Q: An arginine on a helix of the Bacillaceae damage-inducible protein DinB sits among the heavy-chain loops of an antibody Fv. What does this site want from a binder?

Target: MFRQMEDFVHVWERETAQTSKLLSYLSDESLSQKVAPDHFTLEKLGVHLSQAITFMMSSAGLDLAPLEEHDAYNANEIKALYEQTANGFVRVLQEQWNDEKLSETTTFFGSETTYGSILYLLLQHQTHHRGQMTVLMRQAGLTVPGMVGPSREEWAAMKG

Starting Fv: VH: QVQLVQSGAEVKKPGASVKVSCKASGYTKTSGQINWVRQAPGQGLEWMGDILLFTGSKQYDKKFQGRVTMTRDTSISTAYMELSRLRSDDTAVYYCARFQSKKKKNGNEEVWGQGTTVTVSS VL: DIQMTQSPSFLSASVGDRVTITCRASQGIDRRRAWYQQKPEKAPKRLIYATNNLSSGVPSRFSGSGSGTEFTLTISSLQPEDFATYYCQQRYYNPGTFGQGTKLEIK

Predicted structure:
Amino acid sequence: MFRQMEDFVHVWERETAQTSKLLSYLSDESLSQKVAPDHFTLEKLGVHLSQAITFMMSSAGLDLAPLEEHDAYNANEIKALYEQTANGFVRVLQEQWNDEKLSETTTFFGSETTYGSILYLLLQHQTHHRGQMTVLMRQAGLTVPGMVGPSREEWAAMKG
Amino acid sequence: QVQLVQSGAEVKKPGASVKVSCKASGYTKTSGQINWVRQAPGQGLEWMGDILLFTGSKQYDKKFQGRVTMTRDTSISTAYMELSRLRSDDTAVYYCARFQSKKKKNGNEEVWGQGTTVTVSS
Amino acid sequence: DIQMTQSPSFLSASVGDRVTITCRASQGIDRRRAWYQQKPEKAPKRLIYATNNLSSGVPSRFSGSGSGTEFTLTISSLQPEDFATYYCQQRYYNPGTFGQGTKLEIK
């Protein structure tokens, strides 16, 4: 999947800027929003973005420090945790992995894959949960910025 | 291979500022990080901070928070460290360092600049 | 911040000796431990990363080991070019911190 570290880092850092932008629209009041009683709240999804980075990439062999766990997070803390985690991951990645590493094979959660494919899976996982968050934010009445493409409001503004 | 070439020695008075440059020569990527480390005469190594080259995201040791600014200009492959309100105990050699890919599996080589001597005296 | 204490601070040894330098962190750290060699008026050179991995071009007489709060650098048979100052570093917690150094001199 990825075969050059620079390609991944460029994509990742663009994606983290977009995710940070989305998280800046959270409010403390919105954090209890969920799609159903037994599903993740907006708070848990927001924190999960950071937890998944650390969990998946430590499982892939990066030496990442564990996240400091809290019982509850406010909106500003969710954004700060994400930015610290996403930027911290890139620092360790650039220290420990090179382009040749990306083509190496490994077993990841029972499947054979490459390290470059694990990085792609991380991006997919982040984008998937970010999409879930946009839906919950709409249900909570928040403004939701465009991520991959324009939002409804952004389309309307372009048409005038 | 990448070499890091730093700006020349500086003599400063207390209260002034200094800006040290660190230019990567040879093949360079726009991604990566630059670490800044100093060493006072006869003393050990002291980490000051780092900067991610693509985003400009930075982190500083709290000892230098408020006095240090790390920047970069990726168009000329150069990072900068500026230290303000200099004191005599800021007299040191200032190094930049980055990781560079080699053919070896696992891990990257750490490449250091030659050092920049900053002398702060009345 | 994580405090890093090296022992000994000064070591006198002869060519051919086996030497061990110990570094102790103020709290448990994981694999991101490094060792640096610095000769007078030169930039430091990283010898060991991730506790026990040799950097490119580092002779096999250098080795690293350790876990938890303590880790070591060992030189199995000291050579004339090994007389230098050695620094440990942890990079597991931010900010990455160095030990105070160990000066290794000829006896």

A: Every structure and outcome here is computed, not measured. H: and L: mark the antibody's chains, each numbered sequentially, and unprefixed residues are the target's. Each round builds on the incumbent, the best design so far.

Q: H:Q33 and H:S57 hydrogen-bond with that arginine, R91, and H:G107's backbone with N98. Should H:Q33→K, H:S57→L and H:G107→S enhance or reduce affinity?

A: They are expected to reduce it greatly, and no reliable pose emerges. Lysine may repel R91, though no replacement is isolated.

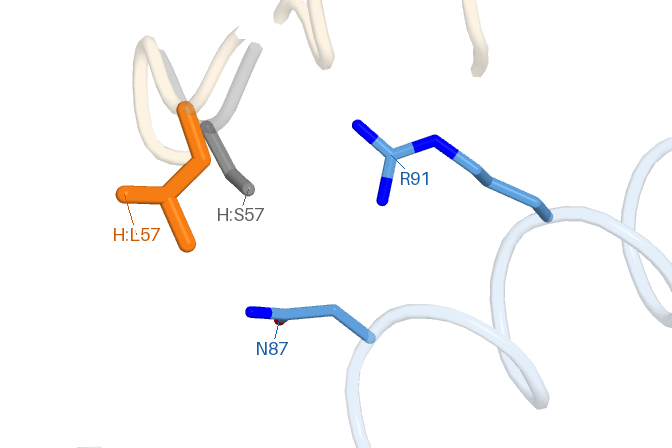
H:S57→L near N87 and R91, overlaid on the earlier pose, with the old side chain gray, the new orange and the target blue. These views use one predicted model apiece and draw its polar contacts as dashes; the text counts only contacts that most of the models share.

Q: H:F99 rests against E95, which forms salt bridges with L:R32 and L:R91. Is binding preserved, improved or reduced following H:F99→W, L:R32→A and L:R91→G?

A: Predicted binding is sharply reduced, with no dependable complex. Removing E95's charge partners is a plausible cause.

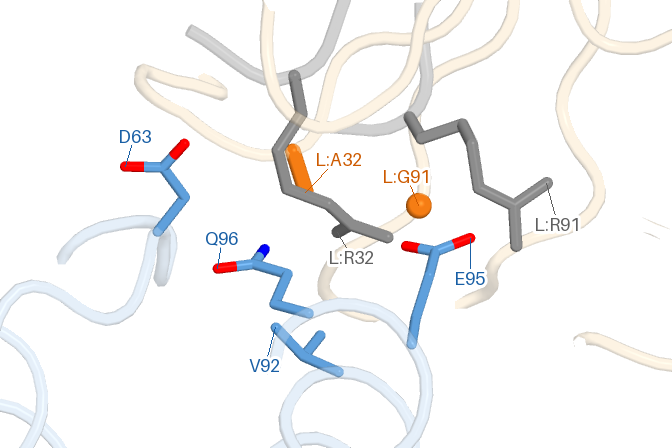
L:R32→A and L:R91→G with D63, V92 and E95.

Q: H:S101 grazes N98 and D99, L:A50 grazes D63, H:G107 bonds to N98, and L:R91 pairs with E95. Do H:S101→R, H:G107→A, L:A50→P and L:R91→L compromise recognition?

A: Yes, modelled recognition suffers. H:R101 lies against W97 and N98, but H:A107 and L:L91 lose their contacts. The missing E95 salt bridge may outweigh the gains.

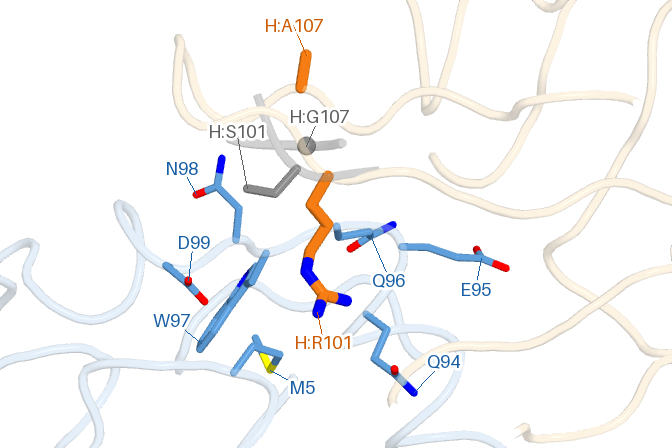
H:S101→R and H:G107→A near W97, N98 and D99.

Q: H:F54 contacts H10 and E13, H:S101 skims N98 and D99, and H:N108 bonds to the backbone of Q94, E95 and W97. Should H:F54→G, H:S101→N and H:N108→L raise or lower affinity?

A: They are expected to raise it, making a new incumbent. In CDR-H3, H:N101 bonds to the backbone of Q94, W97 and D99, while H:L108 covers E95, Q96 and N98. H:G54 hardly reaches E13. Asparagine's amide suits exposed backbone and may anchor the loop, though the credit is shared.

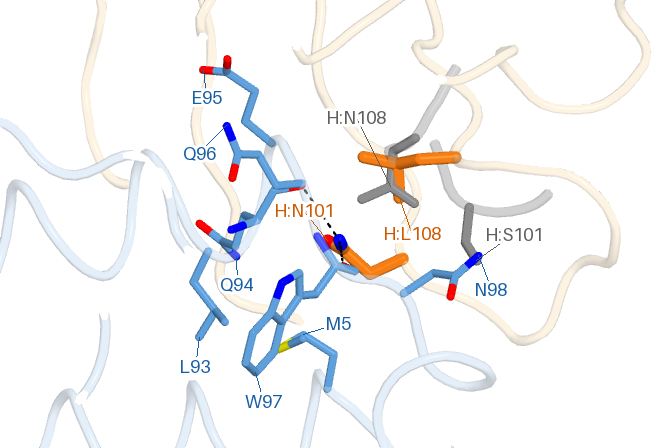
H:N108→L and H:S101→N beside M5 and Q94 through N98.

Q: H:G32 brushes Q94, H:G107 bonds to N98, and L:R32 contacts D63, V92 and E95. How does binding fare following H:G32→D, H:G107→S and L:R32→Q?

A: It is predicted to fall steeply, with no trustworthy pose. Glutamine cannot keep the E95 salt bridge, and the glycine sites may lack room.

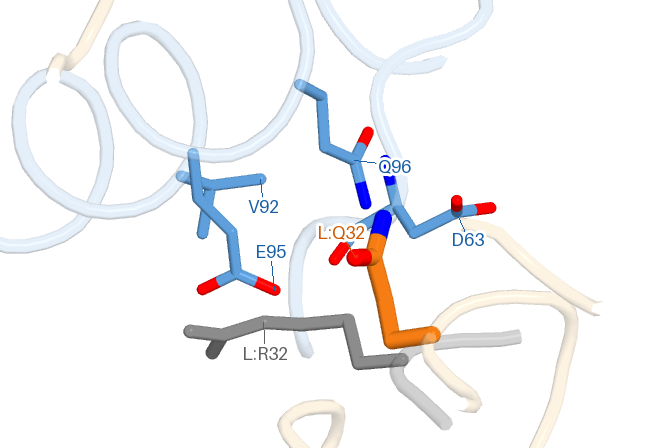
L:R32→Q on the earlier pose, near D63, V92 and E95.

Q: H:S57 touches N87 and bonds to R91, H:Q59 leans on R91, and H:K105 on E100. Do H:S57→N, H:Q59→Y and H:K105→G compromise recognition?

A: Yes, severely, in the prediction. Tyrosine might crowd R91, but without a settled pose the cause is unclear.

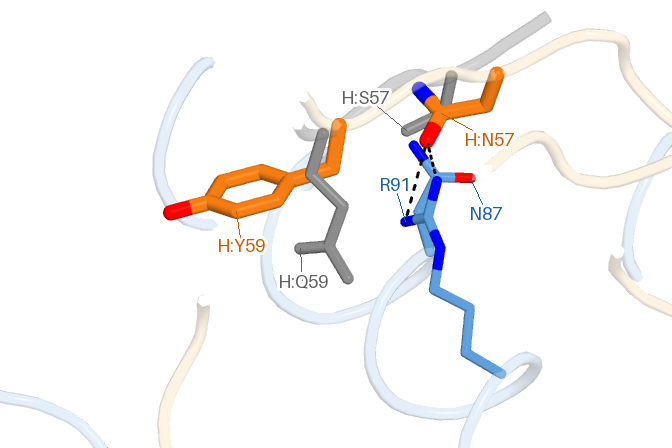
H:S57→N and H:Q59→Y beside N87 and R91.

Q: H:G32 skims Q94, H:N101 grips target backbone, and L:Y92 lies on A65 and P66. Are H:G32→Q, H:N101→P and L:Y92→H affinity-enhancing or affinity-reducing?

A: They are expected to be strongly reducing. H:P101 touches Q94 and N98 without hydrogen bonds, while H:Q32 and L:H92 make only glancing contact. Proline's inability to donate hydrogen bonds probably contributes.

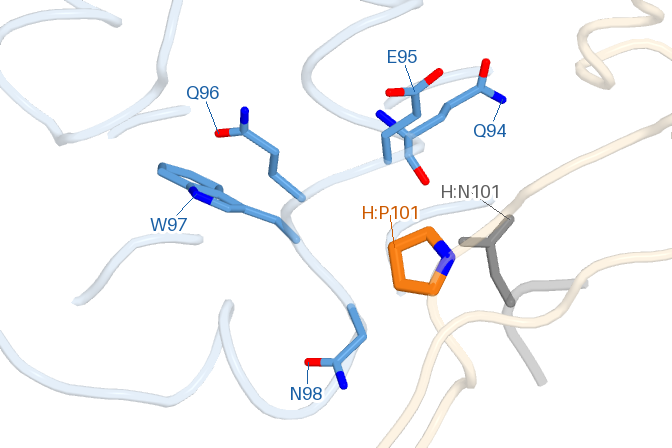
H:N101→P near Q94 through N98, with the old binder overlaid on the new pose.

Q: H:K29 touches E6, H:T55 touches E13, and H:S57 meets N87 and R91. Is binding preserved, improved or reduced following H:K29→S, H:T55→N and H:S57→D?

A: Predicted binding improves, and all three carry forward. H:S29 hydrogen-bonds to E6, and H:N55 and H:D57 to N87. H:D57 also forms a salt bridge with R91, so added charge complementarity in CDR-H2 plausibly helps.

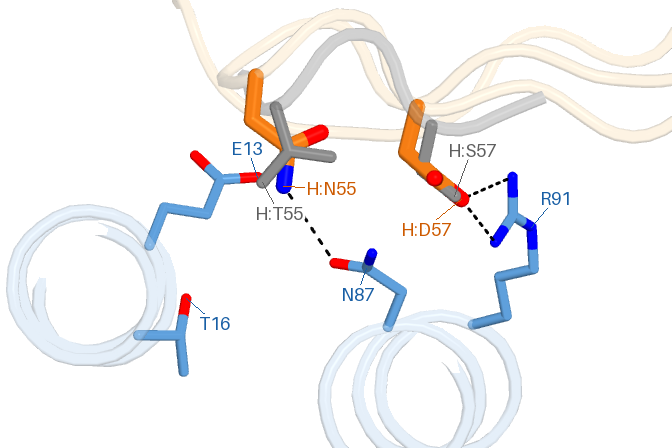
H:S57→D and H:T55→N with E13, N87 and R91.

Q: H:N55 and H:D57 hold N87, the latter also R91, and framework L:Y49 rests on Q96. Do H:N55→M, H:D57→N and L:Y49→A compromise recognition?

A: Yes, modelled recognition is far poorer, with no convincing pose. Both variants with H:N57 fare badly, perhaps because an amide cannot offset R91's charge, but neither isolates it.

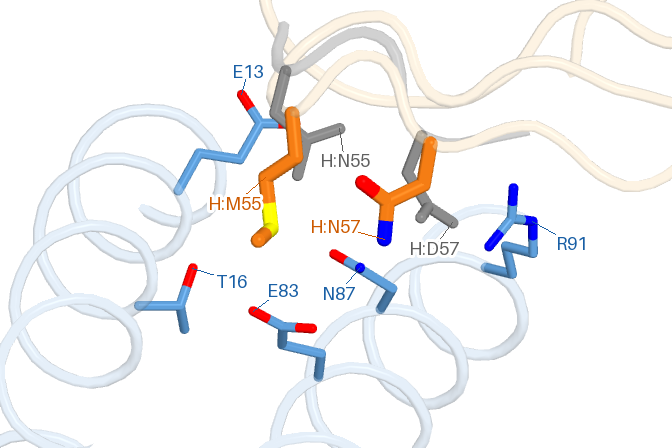
H:D57→N and H:N55→M on the earlier pose, near E13, N87 and R91.

Q: H:K105 now grazes N98 and E100, L:R32 pairs with E95, and L:Y92 covers A65 and P66. Should H:K105→E, L:R32→S and L:Y92→A enhance or reduce affinity?

A: A large reduction is expected. L:S32 bonds to Q96 instead, H:E105 and L:A92 find no lasting partner, and H:N101 loses its Q94 and W97 bonds. Giving up an E95 salt bridge again looks costly.

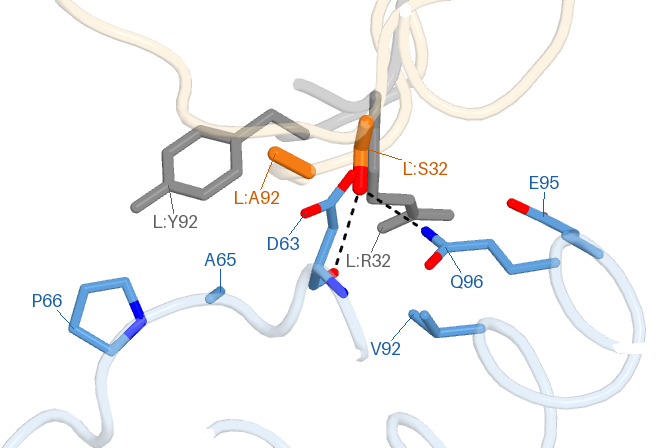
L:R32→S and L:Y92→A with A65, P66, E95 and Q96.

Q: H:G32 brushes Q94, H:L52 sits against N87 and R91, and H:L108 against E95, Q96 and N98. What becomes of binding following H:G32→L, H:L52→V and H:L108→Y?

A: It is predicted to drop heavily, leaving the pose uncertain. Every variant enlarging H:G32 does poorly, suggesting tight space, although each carries other replacements.

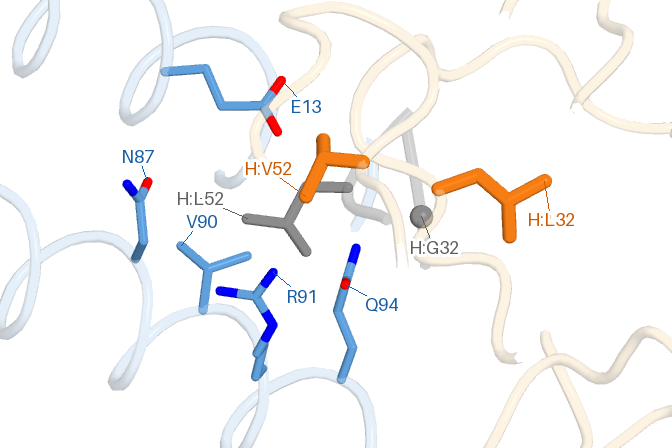
H:L52→V and H:G32→L on the earlier pose, near N87, R91 and Q94.

Q: H:S29 bonds to E6, H:Q33 to R91's backbone, and H:K102 to Q4 and E6, while H:K105 skims N98 and E100. Do H:S29→K, H:Q33→D, H:K102→N and H:K105→T compromise recognition?

A: No, predicted recognition is about unchanged, and the incumbent stays. H:K29 forms a salt bridge with D7, and H:D33 with R91. However, H:N102 and H:T105 lack steady contacts, and H:N101 loses its Q94 and W97 bonds. Gains and losses may cancel.

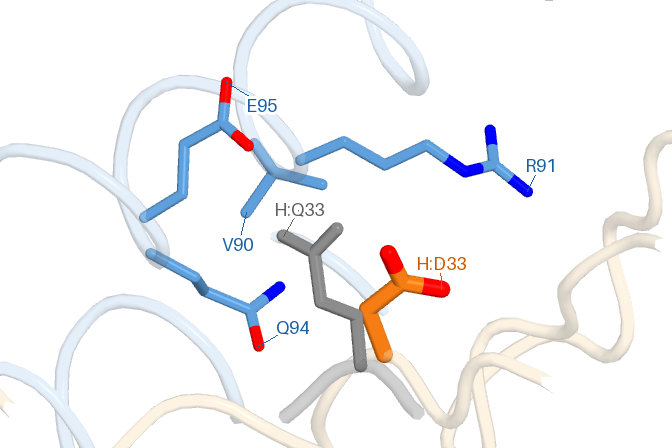
H:Q33→D beside R91 and Q94.

Q: H:T28 grazes E6, H:S29 bonds to it, H:K103 skims N98 and E100, and H:L108 covers E95, Q96 and N98. Should H:T28→R, H:S29→A, H:K103→Y and H:L108→H raise or lower affinity?

A: They are expected to raise it, and this becomes the incumbent. Their own contacts do not explain why: H:R28 and H:Y103 only brush the target, while H:A29 and H:H108 hold nothing steadily. The benefit may be indirect, since the backbones of H:G32 and H:Q33 gain bonds to E13 and Q94 respectively, and L:D30 no longer sits near the like-charged D63.

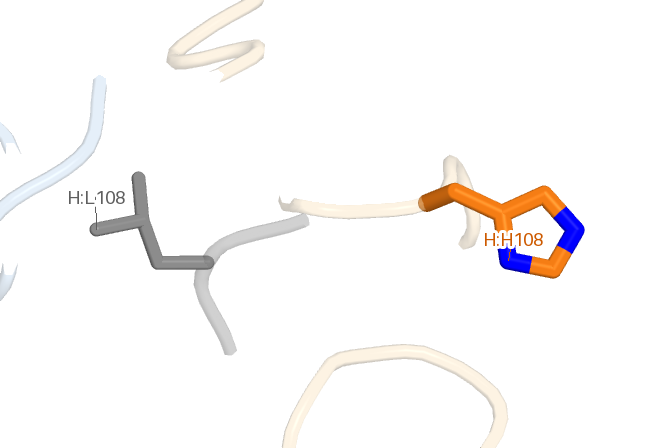
H:L108→H, with the old binder overlaid on the new pose and no target residue near enough to draw.

Q: H:G54's backbone bonds to E13, L:R31 pairs with D63, and L:R91 with E95. Is binding preserved, improved or reduced following H:G54→R, L:R31→K and L:R91→V?

A: Computed binding is greatly reduced. The pose shifts, and H:R54 forms salt bridges with E6 and E13, but L:K31 and L:V91 lose those with D63 and E95. The new pairings apparently cannot compensate.

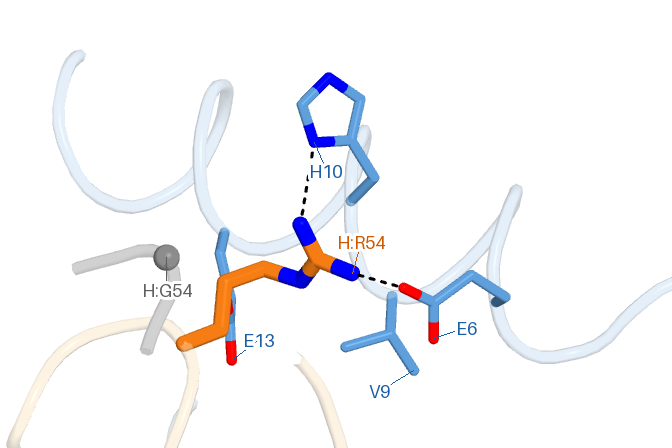
H:G54→R with E6, H10 and E13.

Q: Which design comes out best overall?

A: The incumbent from round thirteen, predicted to bind far better than the start. It carries H:T28→R, H:K29→A, H:F54→G, H:T55→N, H:S57→D, H:S101→N, H:K103→Y and H:N108→H.

Final Fv: VH: QVQLVQSGAEVKKPGASVKVSCKASGYRATSGQINWVRQAPGQGLEWMGDILLGNGDKQYDKKFQGRVTMTRDTSISTAYMELSRLRSDDTAVYYCARFQNKYKKNGHEEVWGQGTTVTVSS VL: DIQMTQSPSFLSASVGDRVTITCRASQGIDRRRAWYQQKPEKAPKRLIYATNNLSSGVPSRFSGSGSGTEFTLTISSLQPEDFATYYCQQRYYNPGTFGQGTKLEIK

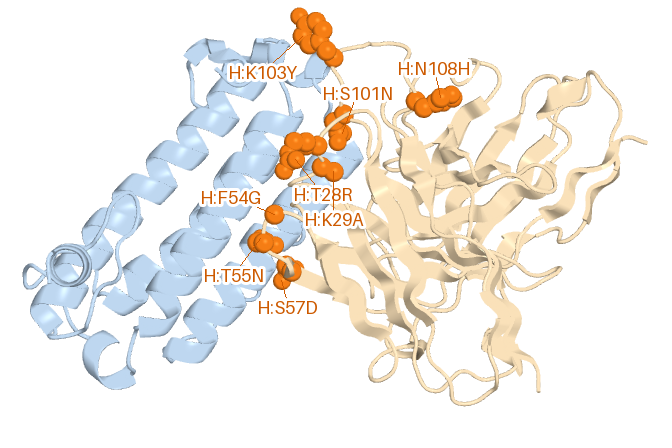
The final complex, with the target pale blue, the binder pale orange and side chains differing from the start as orange spheres.

Q: So what does this target want?

A: Replacements come in groups, so individual roles are inferred. Around R91, the predictions favor carboxylates at H:D50 and H:D57, hydrophobic packing from H:L52, and a polar H:N55 reaching T16 and N87. The acidic patch calls for arginines, with L:R31 at D63, and L:R32 and L:R91 at E95, beside the aromatic H:F99. They also favor an amide at H:N101 for the backbone of Q94 and W97, and glycines at H:G32 and H:G54, whose backbones meet E13.

They weigh against removing the light-chain arginines, enlarging H:G32 or H:G107, and exchanging H:N101 for proline. New salt bridges bring no predicted gain here when established bonds are lost alongside them.